The binder covers a patch of the serine-protein kinase RsbW, from the PVC group, where the edge of a β-sheet runs beside a helix. The edge strand offers backbone groups for hydrogen bonding, while strand and helix together present a largely hydrophobic surface with charged residues at its rim. Structures and changes in binding here are all computational predictions, and none has been observed experimentally.

The target sequence, which may be one domain of the protein: MTTWKEADSVRFRIPGESRFLFLVRTVVTALARAAQLAEDEVDKIEIAVDEACTNVLDHAYRKTHPKPPIDLEIRVSDSQFIVDVIDRGSPFDFKAYVPPRFPDHWMEGQTRGVGLYLIKQCMDEISYDALPDKANRLRLIKNLSSRKRPVEAGAPLGAR

The starting minibinder, 87 residues long: SLEVEVSGNNSSMSAFAKALVLFNLMLGDPNIGGLSEEEIRERLRELLDDPEVRREFKRFYKRFKRKYGDDILDDFDDFFDDLFDDD

The binder pairs its own strand with target Arg11 and Arg13, lays its first helix across the hydrophobic surface, and meets the target helix with its third. Every mutation is in the binder, and each mutant is built on and compared with the template, meaning the best design so far.

We begin with p.Leu20Met in the first helix, where leucine rests against target Val27 and Ala30. The mutant scores below the template. Methionine keeps Ala30 but trades Val27 for Thr26, which suggests that the branched leucine fits this spot better than a flexible, unbranched chain.

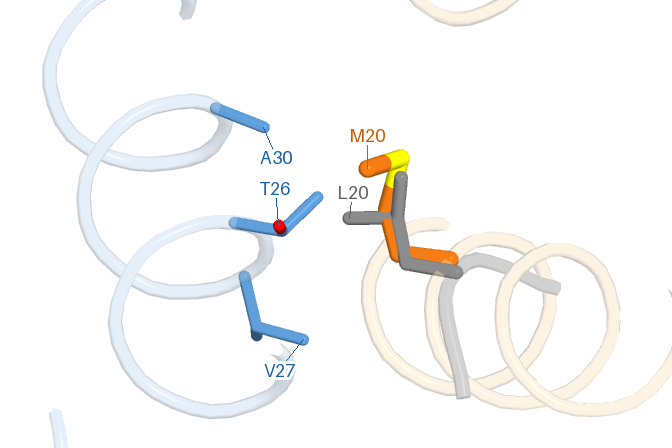
p.Leu20Met near target Thr26, Val27 and Ala30, with the old side chain gray, the new one orange and target residues blue. The close-ups each come from a single predicted structure, whose polar contacts are dashed; some don't hold up in repeat predictions, and the text doesn't count them.

One turn along, p.Asn24Ala shortens a side chain that touches target Leu23 and Thr26. The modelled interaction gets much weaker. Alanine reaches only Leu23, the binder shifts, and its Phe64 and Tyr68 lose target Phe22, despite added backbone hydrogen bonds along the strand. A methyl group is probably too small to support the packing here.

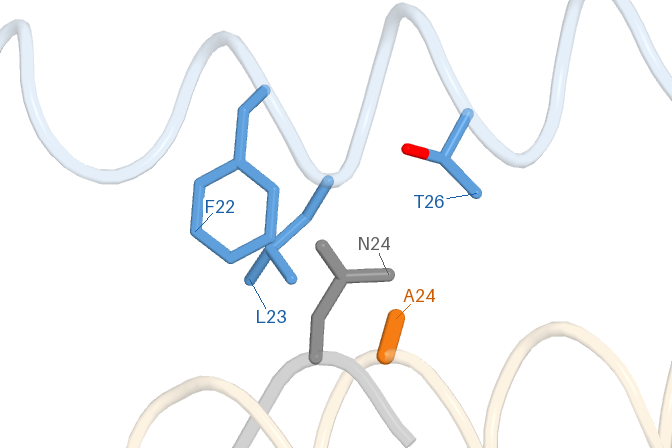
p.Asn24Ala beside target Phe22, Leu23 and Thr26.

In the third helix, p.Phe60Gln replaces a ring that lies on target Thr26. This mutant is far inferior by the score. Glutamine touches Ala30 instead, and binder Phe64 and Tyr68 again come away from target Phe22. The nonpolar ring may help seat the whole helix in a way that a polar amide cannot.

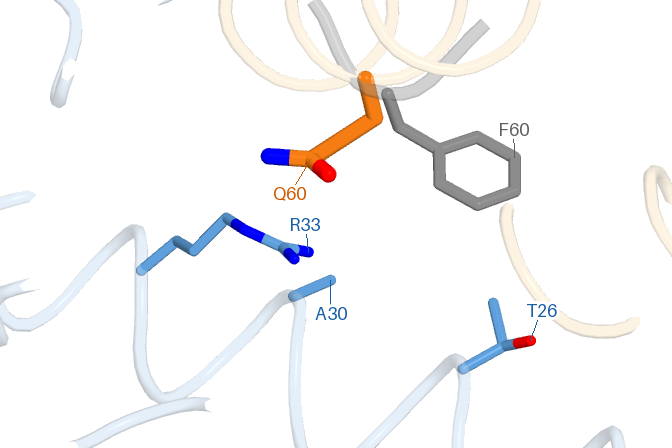
p.Phe60Gln with target Thr26, Ala30 and Arg33.

Next comes p.Val4Gly/p.Asn10Leu/p.Met13Pro. Val4 touches target Phe20, Asn10 hydrogen-bonds to target Asp8, and Met13 nestles among target Trp4, Asp8, Ser9, Val10, Leu31, Ile74 and Val76. The mutant scores far below the template, and no reliable binding arrangement emerges. Glycine removes a side chain, leucine cannot make the side-chain hydrogen bond, and proline can disturb a helix, so any of them could be responsible.

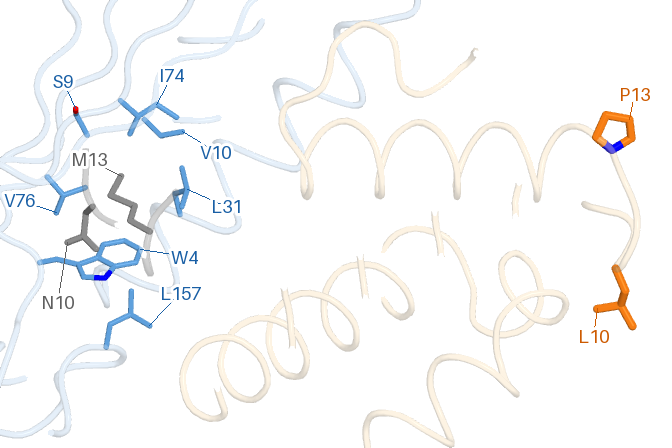
p.Met13Pro and p.Asn10Leu, laid onto the template's pose, near target Trp4, Ser9, Val10, Leu31, Ile74 and Val76.

With p.Phe60Tyr, the ring on target Thr26 acquires a hydroxyl group. The modelled interaction weakens sharply, and the binder cannot be placed with confidence. There are no trustworthy contacts to explain this, though the hydroxyl may be awkward to accommodate between the helices.

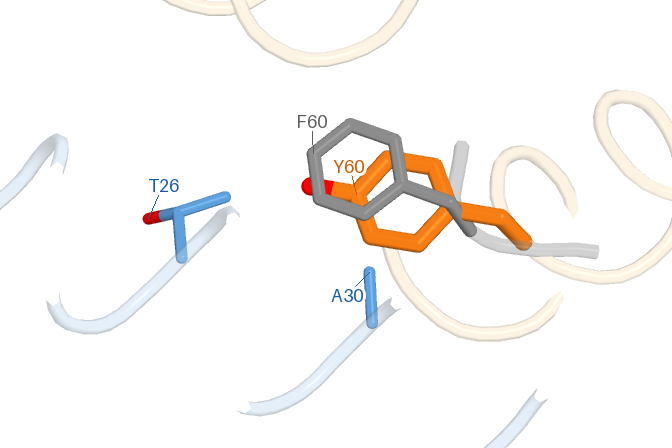
p.Phe60Tyr near target Thr26 and Ala30.

The mutation p.Asn24Val returns to the asparagine against target Leu23 and Thr26. It scores above the template. Valine keeps both partners and adds Phe22, while binder Ala17 gains target Leu31 and binder Leu25 gains target Leu23. Taken with the alanine result, this suggests that the site rewards nonpolar character provided there is enough bulk. This mutant becomes the template.

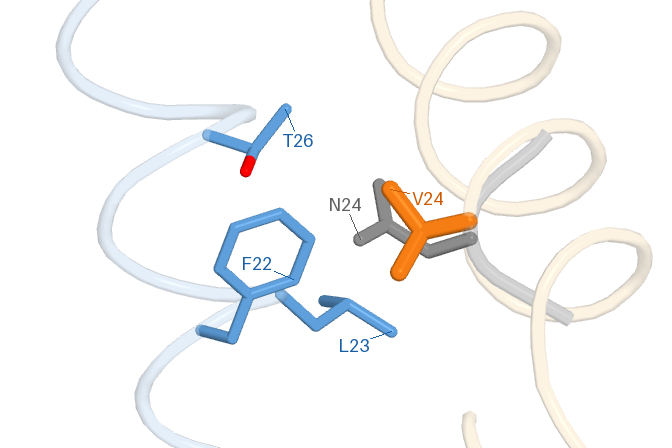
p.Asn24Val among target Phe22, Leu23 and Thr26.

Now consider p.Met13Leu, at the methionine in the pocket lined by target Trp4, Val10, Leu31, Ile74 and Val76. The score is essentially unchanged, and the template stays. Leucine touches only Trp4, Asp8 and Val76, so a shorter hydrophobic side chain seems adequate even with less extensive contact.

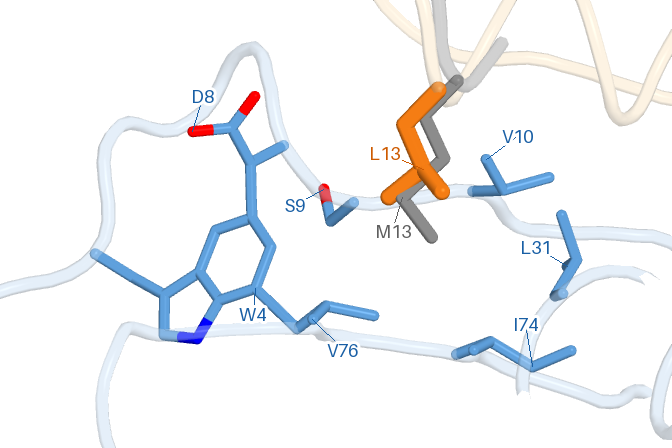
p.Met13Leu amid target Trp4, Asp8, Val10, Leu31, Ile74 and Val76.

Farther along the first helix, p.Gly28Met adds a side chain where glycine makes no consistent contact. The modelled interaction gets stronger. Methionine reaches target Arg19 and Phe20, although binder Glu56 loses target Ala34. It probably covers unused surface on the phenyl ring and the arginine's hydrocarbon stem, and it also suits a helix better than glycine does. Met28 is carried forward.

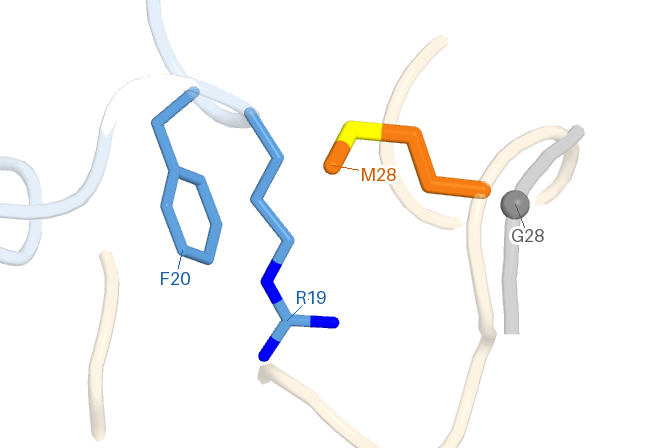
p.Gly28Met beside target Arg19 and Phe20.

In p.Ala17Leu/p.Glu52Lys/p.Arg63Lys, Ala17 starts against target Val10 and Leu31, and Glu52 has no regular partner. Arg63 forms a salt bridge with target Glu39 while lying against the like-charged target Arg33. The mutant is inferior by the score. Leu17 and Lys63 preserve those contacts, but the binder moves, its Ser7 loses the backbone hydrogen bond to target Arg11, and its Met13 and Phe16 leave target Leu31. The larger residue at 17 may wedge the surfaces apart, though it is not tested alone.

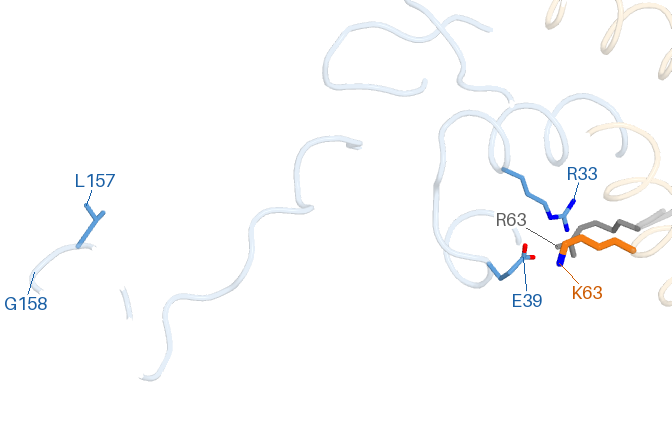
p.Arg63Lys with target Arg33 and Glu39.

The mutant p.Gly8Lys/p.Met13Glu/p.Arg66Gln alters Gly8, which grazes target Ser9, Arg66, which grazes target Leu157, and Met13, now against target Asp8, Leu31 and Val76. It scores far below the template. Glu13 touches only target Trp4, Lys8 and Gln66 find no lasting partners, and the binder shifts, again losing its hydrogen bond to target Arg11. A carboxylate at a greasy pocket beside an aspartate is a plausible cause, but the other mutations may contribute.

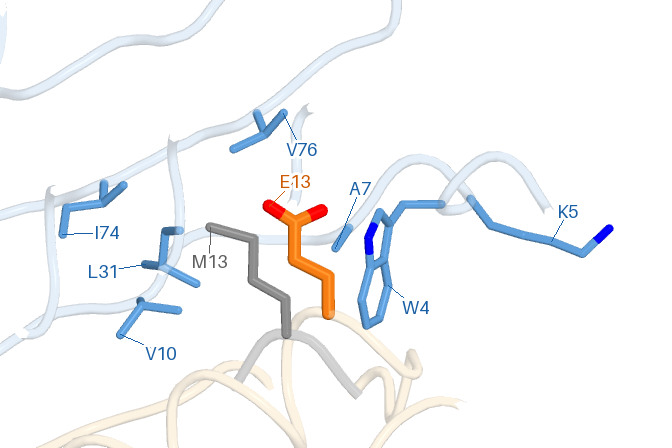
p.Met13Glu near target Trp4, Val10, Leu31, Ile74 and Val76.

Take p.Glu3Ile/p.Ser12Lys/p.Met26Leu next. Glu3 brushes target Arg13, Ile14 and Pro15, while Ser12 and Met26 have no stable contact with the target. The modelled interaction holds about level, so nothing is kept. Ile3 skims target Arg13 and Pro15, Lys12 skims target Trp4, and Leu26 stays clear, as fits positions on the periphery.

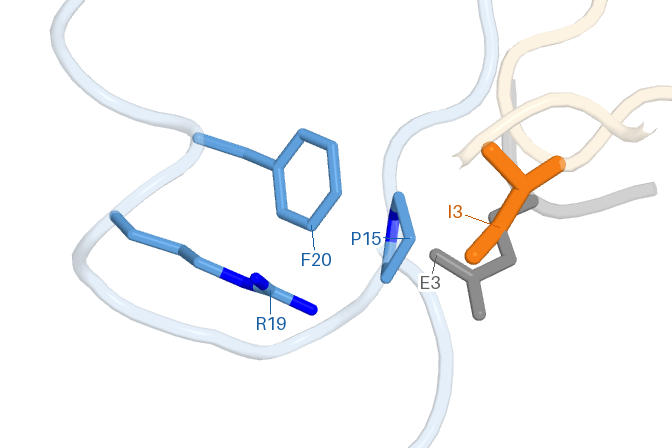
p.Glu3Ile near target Pro15, Arg19 and Phe20.

The combination p.Met28Leu/p.Glu52Ile/p.Phe60Tyr changes Met28 on target Arg19 and Phe20, Glu52 away from the interface, and Phe60, now on target Thr26 and Ala30. Here the modelled interaction gets weaker. Leu28 loses Arg19, Tyr60 loses Ala30, and Ile52 gains nothing. Tyrosine is a suspect because it fared badly alone on the starting design, but leucine's shorter reach could also matter.

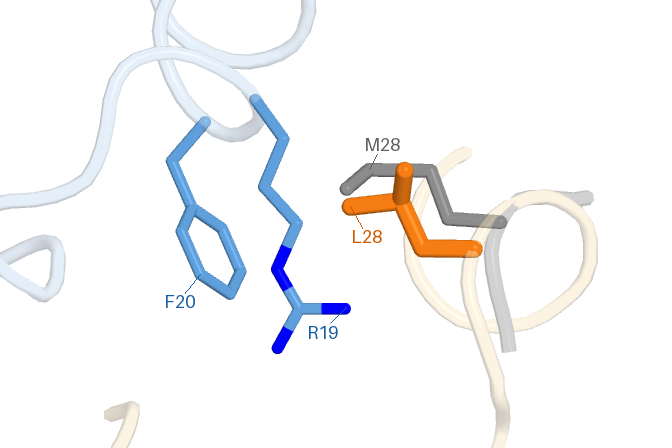
p.Met28Leu with target Arg19 and Phe20.

In the binder's opening loop, p.Val4Ile enlarges a residue that currently touches target Phe20 and Leu23. The mutant scores about the same as the template and is not adopted. Isoleucine keeps Phe20 and exchanges Leu23 for Pro15, apparently an even trade between similar hydrophobic contacts.

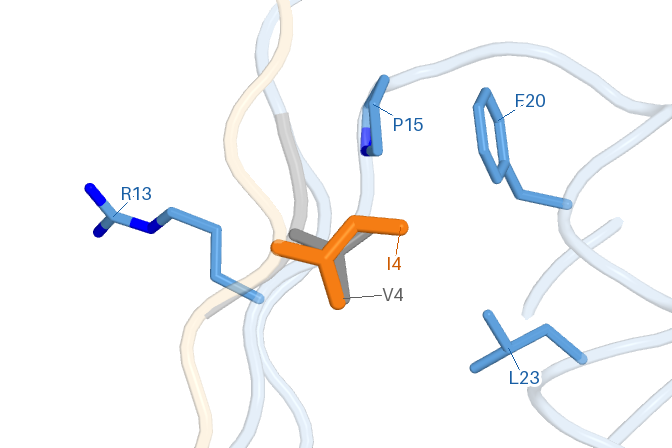
p.Val4Ile among target Arg13, Pro15, Phe20 and Leu23.

With p.Leu20Phe, an aromatic ring replaces the leucine on target Val27 and Ala30. The result is far inferior by the score, with no dependable placement of the binder. Since methionine also scores lower, shape probably matters here as well as hydrophobicity, and the rigid ring may simply be too bulky.

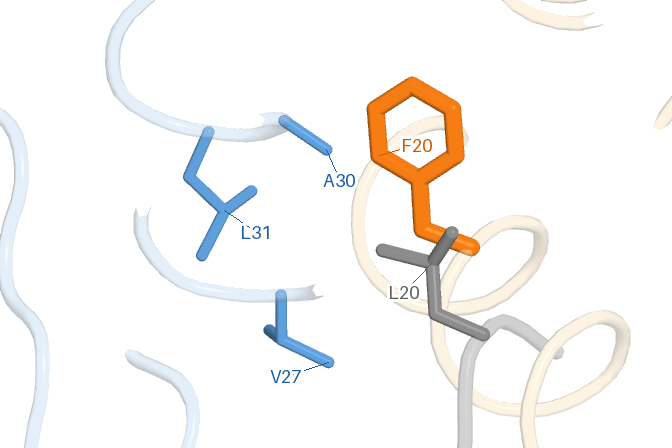
p.Leu20Phe near target Val27, Ala30 and Leu31.

The loop mutation p.Ile32Trp replaces an isoleucine that leans on target Phe20. The score hardly moves, and the template is retained. Tryptophan makes no persistent contact with the target, while binder Glu56 regains target Ala34. The loop's contact with Phe20 therefore looks dispensable.

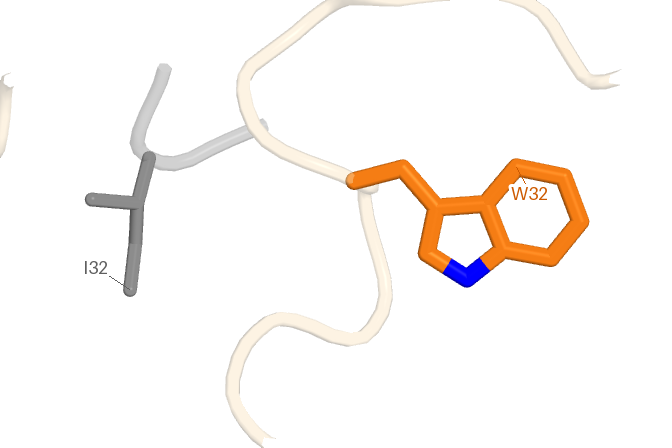
p.Ile32Trp, with the old binder laid onto the new pose and no target residue close enough to be drawn.

In p.Glu3Pro/p.Ser14Leu/p.Asp49Arg, Glu3 lightly touches target Arg13, Ile14 and Pro15, Ser14 lightly touches target Val10, and Asp49 in the second helix has no partner on the target. This mutant is superior by the score. Pro3 settles against target Phe20, while Leu14 still only grazes Val10 and Arg49 stays out of contact. Binder Ala17 and Val21 gain target Phe12, and binder Ile32 releases Phe20. Proline may stiffen the loop and offer its ring to the phenylalanine, but the credit cannot be divided. All three mutations enter the template.

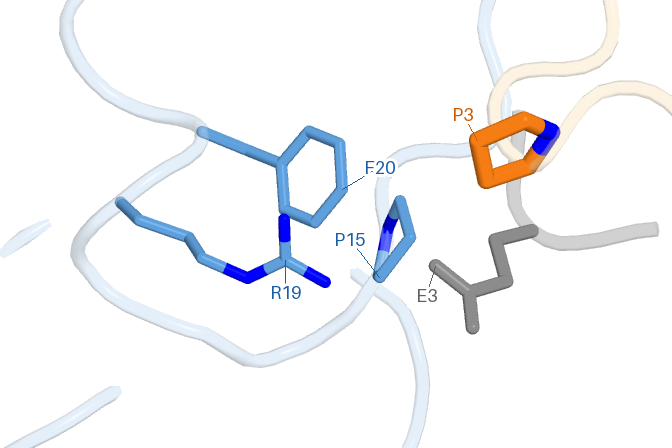
p.Glu3Pro beside target Pro15, Arg19 and Phe20.

The mutation p.Met13Phe acts on a methionine that now contacts target Trp4, Asp8, Ser9, Val10 and Ile74. The modelled interaction is about as strong as before, and methionine stays. Phenylalanine gives up Trp4 and Ser9 but reaches Leu31 and Val76. As with leucine, the pocket seems to accept a different hydrophobic shape.

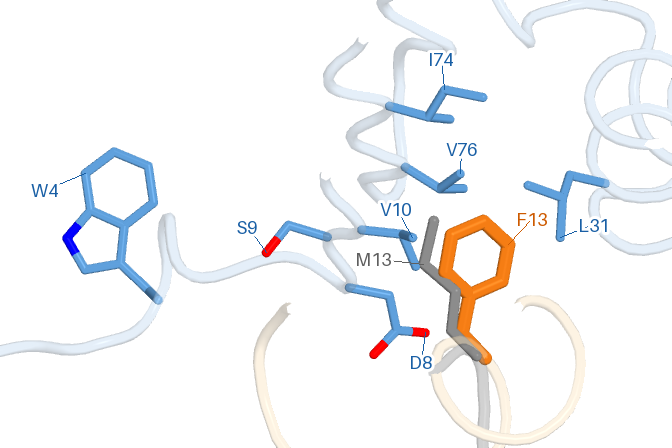
p.Met13Phe among target Trp4, Asp8, Val10, Leu31, Ile74 and Val76.

The mutant p.Pro3Met/p.Leu14Met/p.Met28Leu changes Pro3 on target Phe20, Leu14 at the fringe of target Val10, and Met28 on target Arg19 and Phe20. It scores below the template. Met3 moves to target Pro15, Met14 brushes target Ser9, and Leu28 again misses Arg19, while binder Ala17 loses target Phe12. Poorer coverage around Arg19 and Phe20 is a reasonable explanation, although no mutation is isolated.

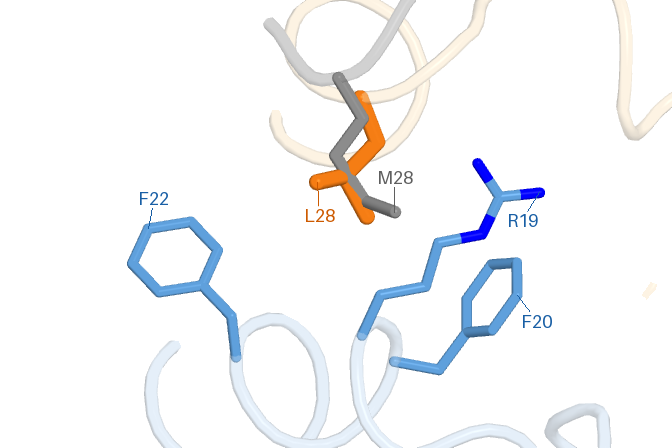
p.Met28Leu near target Arg19, Phe20 and Phe22.

The best design overall is therefore p.Glu3Pro/p.Ser14Leu/p.Asn24Val/p.Gly28Met/p.Asp49Arg, which scores far above the starting design and has a confidently predicted interface.

Its sequence: SLPVEVSGNNSSMLAFAKALVLFVLMLMDPNIGGLSEEEIRERLRELLRDPEVRREFKRFYKRFKRKYGDDILDDFDDFFDDLFDDD

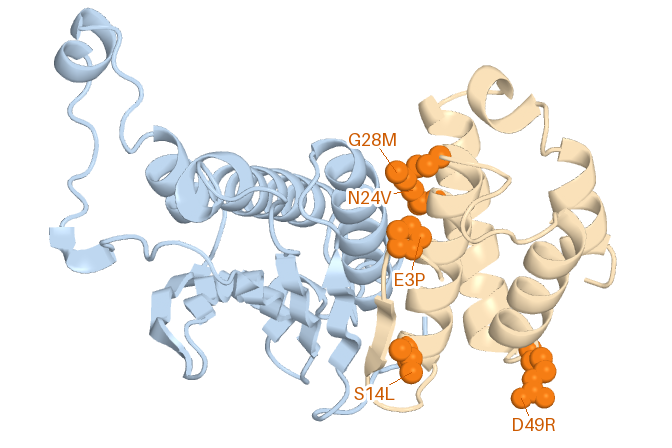
The final complex, with the target pale blue, the binder pale orange and side chains that differ from the start shown as orange spheres.

For this target, the predictions favor a binder that pairs with the edge strand and covers the adjoining surface with well-fitted nonpolar side chains. Binder Glu5, Ser7 and Asn9 supply backbone hydrogen bonds to target Arg13, Arg11 and Ser9. Along the first helix, position 13 suits methionine, leucine or phenylalanine in the pocket near target Val10. Position 20 is more selective, preferring leucine against target Val27 and Ala30. Position 24 favors valine against target Phe22, Leu23 and Thr26, and position 28 favors methionine reaching target Arg19 and Phe20.

In the third helix, the preference is for phenylalanine at 60 over target Thr26 and Ala30. The best design also keeps binder Phe64 and Tyr68 on target Phe22 and a salt bridge from binder Arg63 to target Glu39, though none is tested alone. Pro3 on target Phe20 is supported only as part of a combination, and binder positions 4 and 32 tolerate the hydrophobic replacements tried.

The predictions argue against methionine or phenylalanine at binder position 20, alanine at 24, and glutamine or tyrosine at 60. With less certainty, because other mutations accompany them, they also discourage proline or glutamate at 13, leucine at 17 and leucine at 28.